# A helical minibinder for a tea plant pectinesterase inhibitor domain

A methionine, flanked by two isoleucines, forms a nonpolar patch on an otherwise largely polar helical face of the target, a pectinesterase inhibitor domain-containing protein from Camellia sinensis. A 75-residue minibinder meets this face with helix 2, helix 3 and the loop between them. All structures and outcomes here are model predictions, plausible but untested.

Target sequence: MKSTTDWITEICSKTQNPSLCLQTLPRPSGGDRKALGQISINMTQTNAKQTSNLITSLSKQATDPKLRNIHSMCAENYKDAINNLNQAKNAMNSGDFDGMNAKASAAETDSSICEDGFQRTPKPFQLQQANKKVSELL

Starting binder: MTERERLAARGERILRAVEELVARAPGVDLGQLVAKARRLLDLAKEHPDDPLFLDAAEKVLAAMRERVERVRRSQ

This is the structural model for those sequences.
Amino acid sequence: MKSTTDWITEICSKTQNPSLCLQTLPRPSGGDRKALGQISINMTQTNAKQTSNLITSLSKQATDPKLRNIHSMCAENYKDAINNLNQAKNAMNSGDFDGMNAKASAAETDSSICEDGFQRTPKPFQLQQANKKVSELL
Amino acid sequence: MTERERLAARGERILRAVEELVARAPGVDLGQLVAKARRLLDLAKEHPDDPLFLDAAEKVLAAMRERVERVRRSQ
Repeated sequence: MKSTTDWITEICSKTQNPSLCLQTLPRPSGGDRKALGQISINMTQTNAKQTSNLITSLSKQATDPKLRNIHSMCAENYKDAINNLNQAKNAMNSGDFDGMNAKASAAETDSSICEDGFQRTPKPFQLQQANKKVSELL
Repeated sequence: MTERERLAARGERILRAVEELVARAPGVDLGQLVAKARRLLDLAKEHPDDPLFLDAAEKVLAAMRERVERVRRSQ
């Protein structure tokens, strides 16, 4: 079972500045909820943008019409997810944590729709990993 | 009844369910989810032999129901 500290270390190892991340993340006994939410949303946005770019790349290579439909649907959903994460960040920065949770939940739904689409057909490992990572960060 | 006809009927049922949920939950902000469901249903009409977009629209409808239930529980 992973502790909060283990999750914090794992999250921070994936950022461009792990030491700064570790210095700014709240500890289990006194964490700043807003600071943790900001880091989580920012990491999720970065991964969503990377996934969106991967989908665009894969869509250009797809020759099977059914696979193209899946990539097109996923591109639409990741565009929506990025927009929802922007709105979640704005809500959090204005102190609207209920609004933040609603928008983060909407982004998770967006990512989930893409994952469901790929359940019908094999997908590249990189896309499967990217999509799962975004879902887990939400 | 052909597969296209079955999928079109399914799309109409999803749209009706979306509209009914909005009508009976007026205090819940569903606007973005409704817009998403409508976009997916429009795409489904452009791909009448593929259930993909209807499956996605049903997932959005499920998310709408979950939001309504969550708001109801918080009251």

Each mutant is built on and compared with the reference, the best design so far. Its changes carry forward only if it becomes the new reference.

## The loop and the start of helix 3

F53S leaves computed binding about the same. Binder Phe53, early in helix 3, rests against target Asn69 and Met73, which serine hardly reaches. Binder Leu43 gains contact with target Ser72 and Met73, perhaps making up for the missing ring.

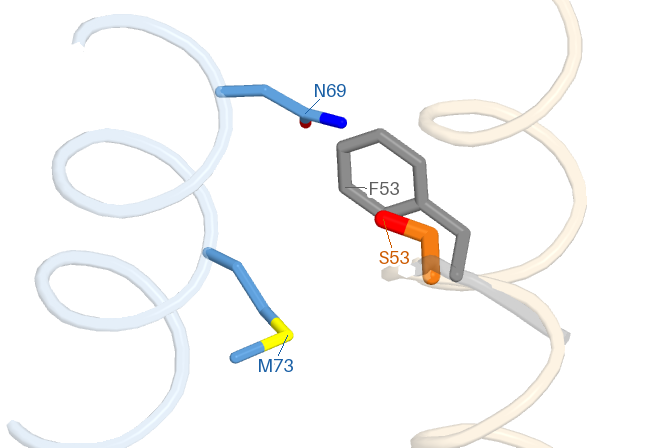
F53S, with the old side chain in gray, the new one in orange, and target Asn69 and Met73 in blue. In every panel, a dashed line is a polar contact in that particular model; the text counts only contacts that most of the models share.

With H47L, computed binding goes down. The loop histidine lies against target Asn69, whereas leucine meets target Lys66 in a shifted pose. Polar links disappear along the interface, from binder Gln32, Arg39 and Asp50 to target Lys103, Asp80 and Asn69 respectively, and new nonpolar contacts apparently do not compensate.

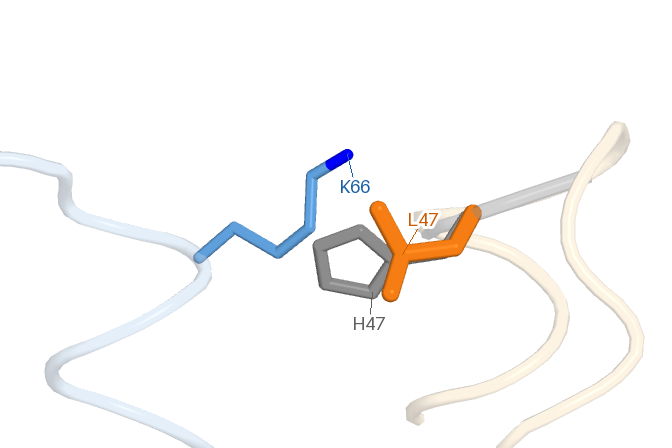
H47L beside target Lys66, with the old binder laid onto the new pose.

## Positions away from the contact face

A35R makes the binder more likely to bind, by the model, and becomes the reference. Neither side chain at this helix 2 position holds a steady contact with the target. The pose moves, bringing binder Arg39 and Leu40 against target Met73 and letting Arg39 hydrogen-bond to target Ser72. The same polar links vanish as with H47L, so their loss alone explains neither outcome.

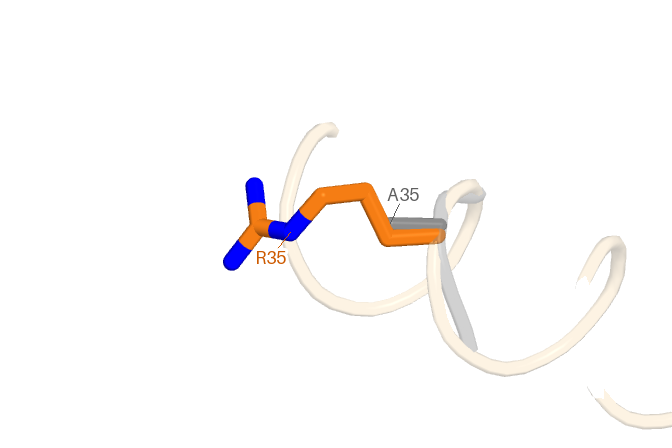
A35R, with the old binder overlaid on the new pose and no target residue near enough to draw.

R4E has little effect on computed binding. It reverses a charge on helix 1, where neither arginine nor glutamate steadily engages the target.

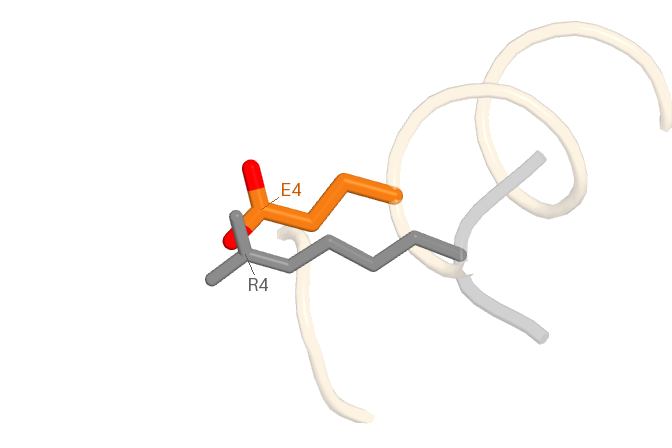
R4E, with no target residue close enough to show.

## Around target Asn69 and Met73

The F53E mutant is less likely to bind, by the model. In this reference the ring lies against target Lys66 and Ile70, while glutamate finds no steady partner. The binder shifts, and its Arg39 trades target Ser72, Met73 and Glu76 for Asp80. A carboxylate may suit this partly nonpolar patch less well than the small, neutral serine tolerated earlier.

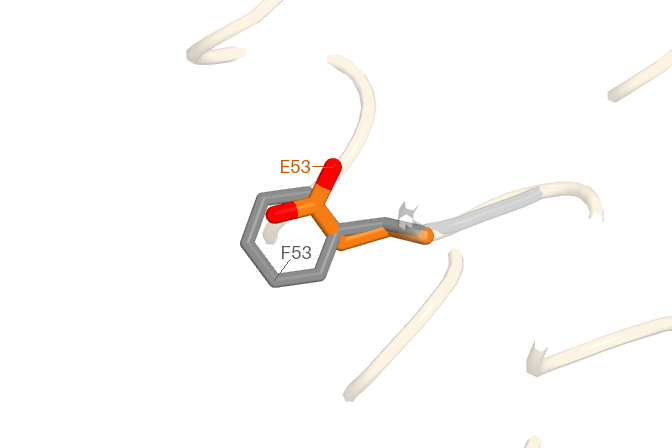
F53E, with the old binder superposed on the new pose and no target residue in drawing range.

Computed binding holds steady with L43V. The smaller side chain on helix 2 keeps leucine's contact with target Asn69. Binder His47 gains a hydrogen bond to that asparagine and binder Phe53 reaches target Met73, without evident benefit.

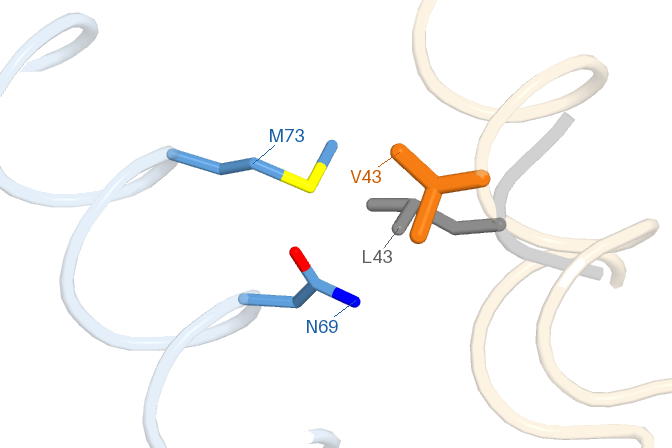
L43V with target Asn69 and Met73.

L43Q, at the same position, raises computed binding and becomes the reference. Glutamine gives up the contact with target Asn69 and only grazes target Glu76. In the shifted pose, binder His47 and Asp50 engage Asn69 and binder Gln32 hydrogen-bonds to target Lys103, while binder Arg39 and Leu40 leave target Met73. The benefit may come from this reseating, since the glutamine itself touches so little.

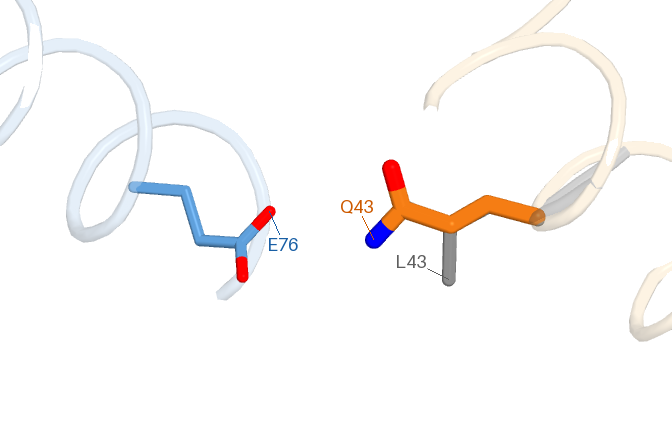
L43Q near target Glu76, with the old binder laid onto the new pose.

D50E lowers computed binding. The loop aspartate hydrogen-bonds to target Asn69. Glutamate, with the same charge and one more methylene, only brushes target Lys66 and Asn69, and binder His47 loses its contact with Asn69 too. The longer side chain may fit this loop poorly.

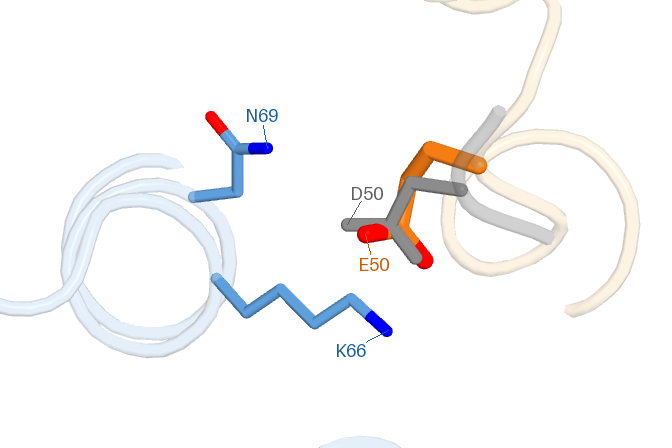
D50E with target Lys66 and Asn69.

With F53I, the model finds binding less likely. Isoleucine keeps neither of the ring's contacts, here with target Asn69 and Met73, and binder Arg39 loses its salt bridge to target Glu76. Hydrophobicity alone seems insufficient. The branched shape may be at fault, though the tolerated serine was tried on a different reference.

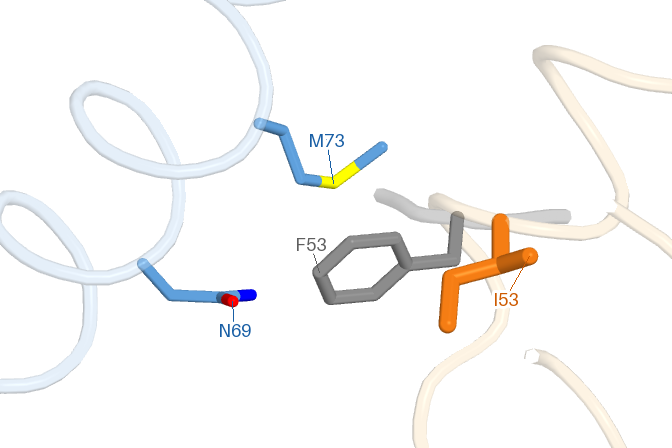
F53I with target Asn69 and Met73.

## Both ends of helix 3 and the adjoining loop

R67M leaves the binder about as likely to bind, by the model. Late in helix 3, arginine contacts target Ala102 and hydrogen-bonds to its backbone, whereas methionine only skims it. That bond appears dispensable, as does the one from binder Asp50 to target Asn69, which also goes.

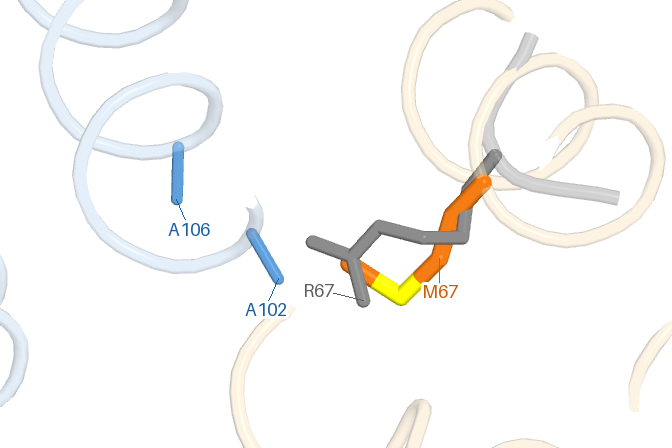
R67M with target Ala102 and Ala106.

L52Y sends computed binding sharply down. Early in helix 3, leucine nestles among target Asn69, Ile70, Met73 and Arg120. Tyrosine keeps Ile70 and Met73 but extends to target Asp116 and Gly117, hydrogen-bonding to the backbone of target Ile113. Far away, binder Gln32 loses its bonds to target Asn84 and Lys103. The larger ring probably disturbs how the helices sit, at a cost its new contacts cannot repay.

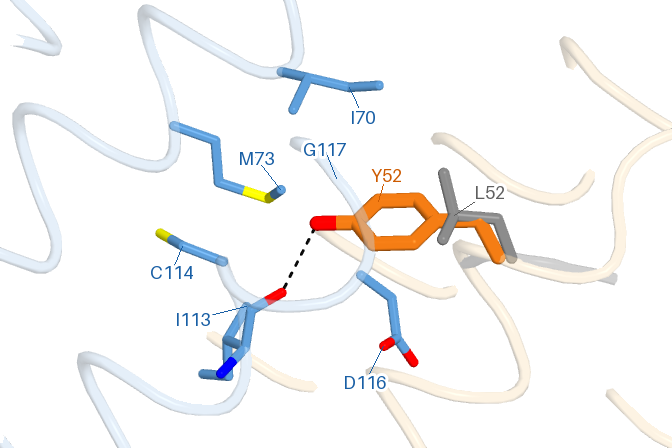
L52Y among target Ile70, Met73, Ile113, Asp116 and Gly117, with the old binder overlaid on the new pose.

After D50V, computed binding is essentially unchanged. Valine gives up the hydrogen bond to target Asn69 and has no steady contact, while binder Asp29 gains a salt bridge to target Lys103. Losing the Asn69 bond is therefore unlikely to be the whole explanation for D50E.

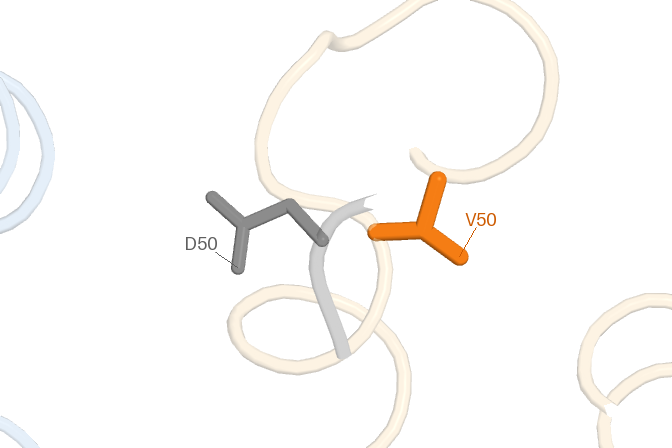
D50V, with the old binder laid onto the new pose and no target residue near enough to draw.

R70K makes no appreciable difference to computed binding. The change keeps the positive charge near the end of helix 3, and neither residue has a lasting target contact.

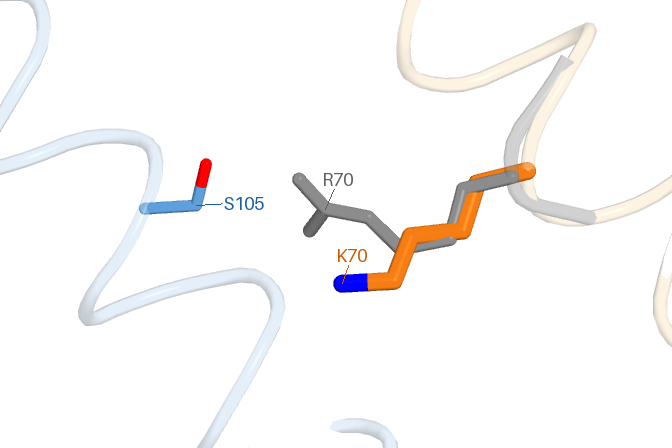
R70K with target Ser105.

The mutant combining D50A, L52I and R67K is far less likely to bind, by the model. Alanine loses the hydrogen bond to target Asn69, and lysine scarcely reaches target Ala102. Isoleucine keeps target Asn69 and Ile70 but loses Met73 and Arg120. Since binder positions 50 and 67 each tolerate another replacement, L52I is the likeliest cause, although it is not tested alone.

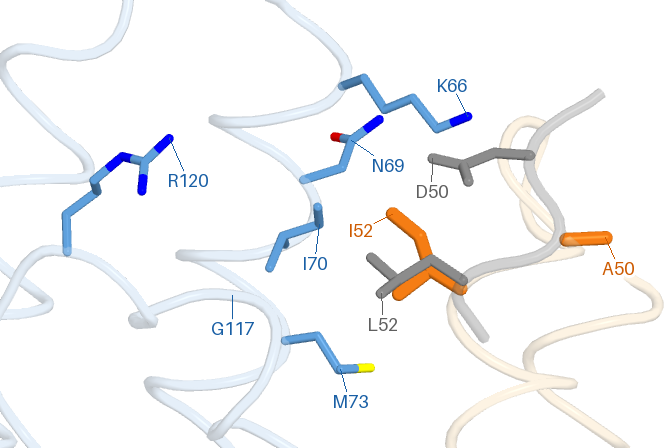
L52I and D50A with target Lys66, Asn69, Ile70, Met73, Gly117 and Arg120.

## The polar rim

Together, R35A, H47N and A63Q raise computed binding, and this mutant becomes the reference. On helix 3, binder Ala63 touches only target Thr109. Glutamine lies along target Ser105, Ala106 and Thr109, hydrogen-bonding to both hydroxyls and to the Ser105 backbone. In the loop, asparagine turns histidine's contact with target Asn69 into a hydrogen bond. Binder position 35 returns to alanine, still without a steady contact. The new amides plausibly suit these polar partners, but no single change can be credited.

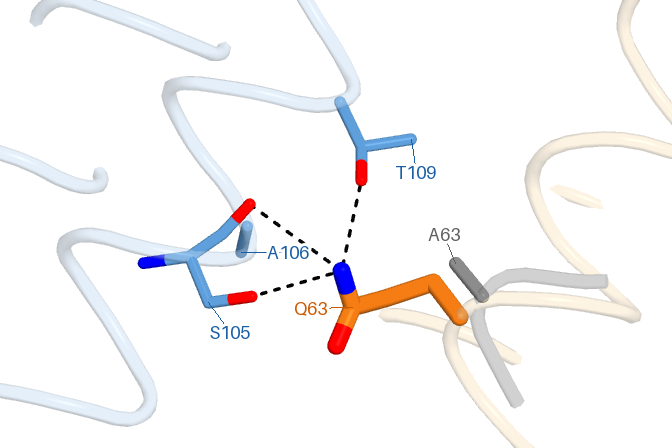
A63Q with target Ser105, Ala106 and Thr109.

With Q32L, V60L and R67N combined, computed binding falls. On helix 2, leucine cannot make glutamine's hydrogen bonds to target Asn84 and Gln87. On helix 3, position 60 loses a faint contact with target Ile113, and position 67 no longer holds a positive charge near target Lys103. Binder Gln63 also loses its bonds to target Ser105. The missing hydrogen bonds may outweigh any relief from repulsion, though the changes cannot be separated.

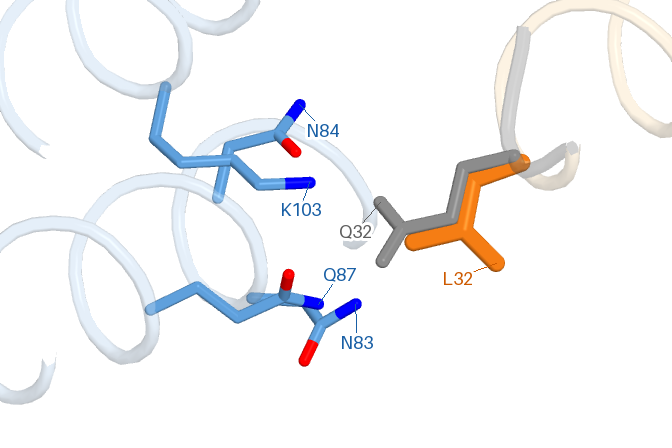
Q32L with target Asn83, Asn84, Gln87 and Lys103.

The N47K mutant is about as likely to bind as the reference, by the model. Lysine preserves the loop's hydrogen bond to target Asn69 and also leans against it. Taken with H47L, this suggests that a polar group matters more here than length or charge.

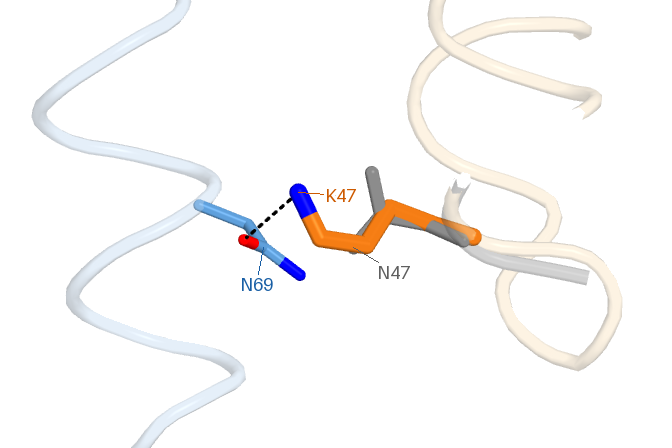
N47K with target Asn69.

D55Q leaves computed binding level. The helix 3 aspartate forms a salt bridge with target Arg120, and glutamine makes no steady contact. Water may compete for this ion pair, leaving it little net value.

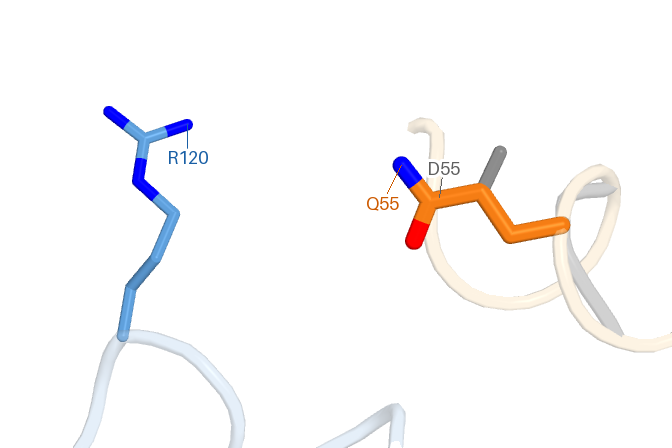
D55Q with target Arg120.

## The whole interface

The best design is the reference produced by R35A, H47N and A63Q. It differs from the start by L43Q, H47N and A63Q, since A35R is reversed. By the model, it is far more likely to bind than the starting binder, and its interface is predicted with confidence.

Final binder: MTERERLAARGERILRAVEELVARAPGVDLGQLVAKARRLLDQAKENPDDPLFLDAAEKVLAQMRERVERVRRSQ

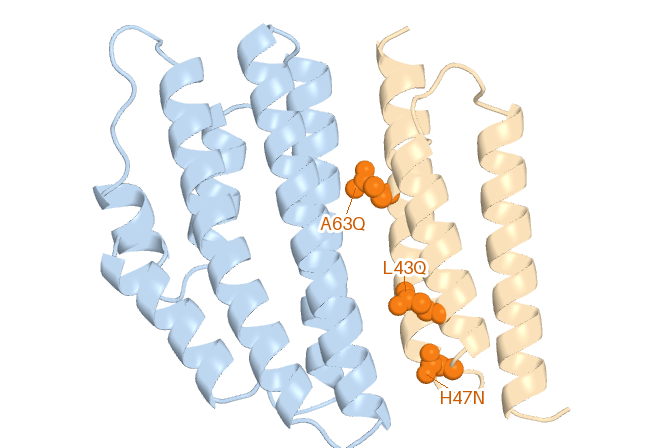
The final complex, with the target in pale blue, the binder in pale orange and side chains that differ from the start as orange spheres.

The predictions favor leucine at binder position 52, against target Ile70 and Met73, with Phe53 beside it. Around this core they favor polar binder side chains: Gln63 facing target Ser105 and Thr109, Gln32 facing target Asn84 and Gln87, asparagine or lysine at 47 facing target Asn69, and glutamine at 43. Support for positions 32 and 63 comes only from combined changes.

Charged residues also line the modelled interface, though they are never varied. Binder Lys36 pairs with target Asp80 and Asp110, binder Arg39 with target Asp80, and binder Lys59 with target Asp116.

Binder positions 4, 55, 67 and 70 tolerate the single changes tried. The predictions disfavor tyrosine and probably isoleucine at 52, glutamate or isoleucine at 53, leucine at 47 and glutamate at 50.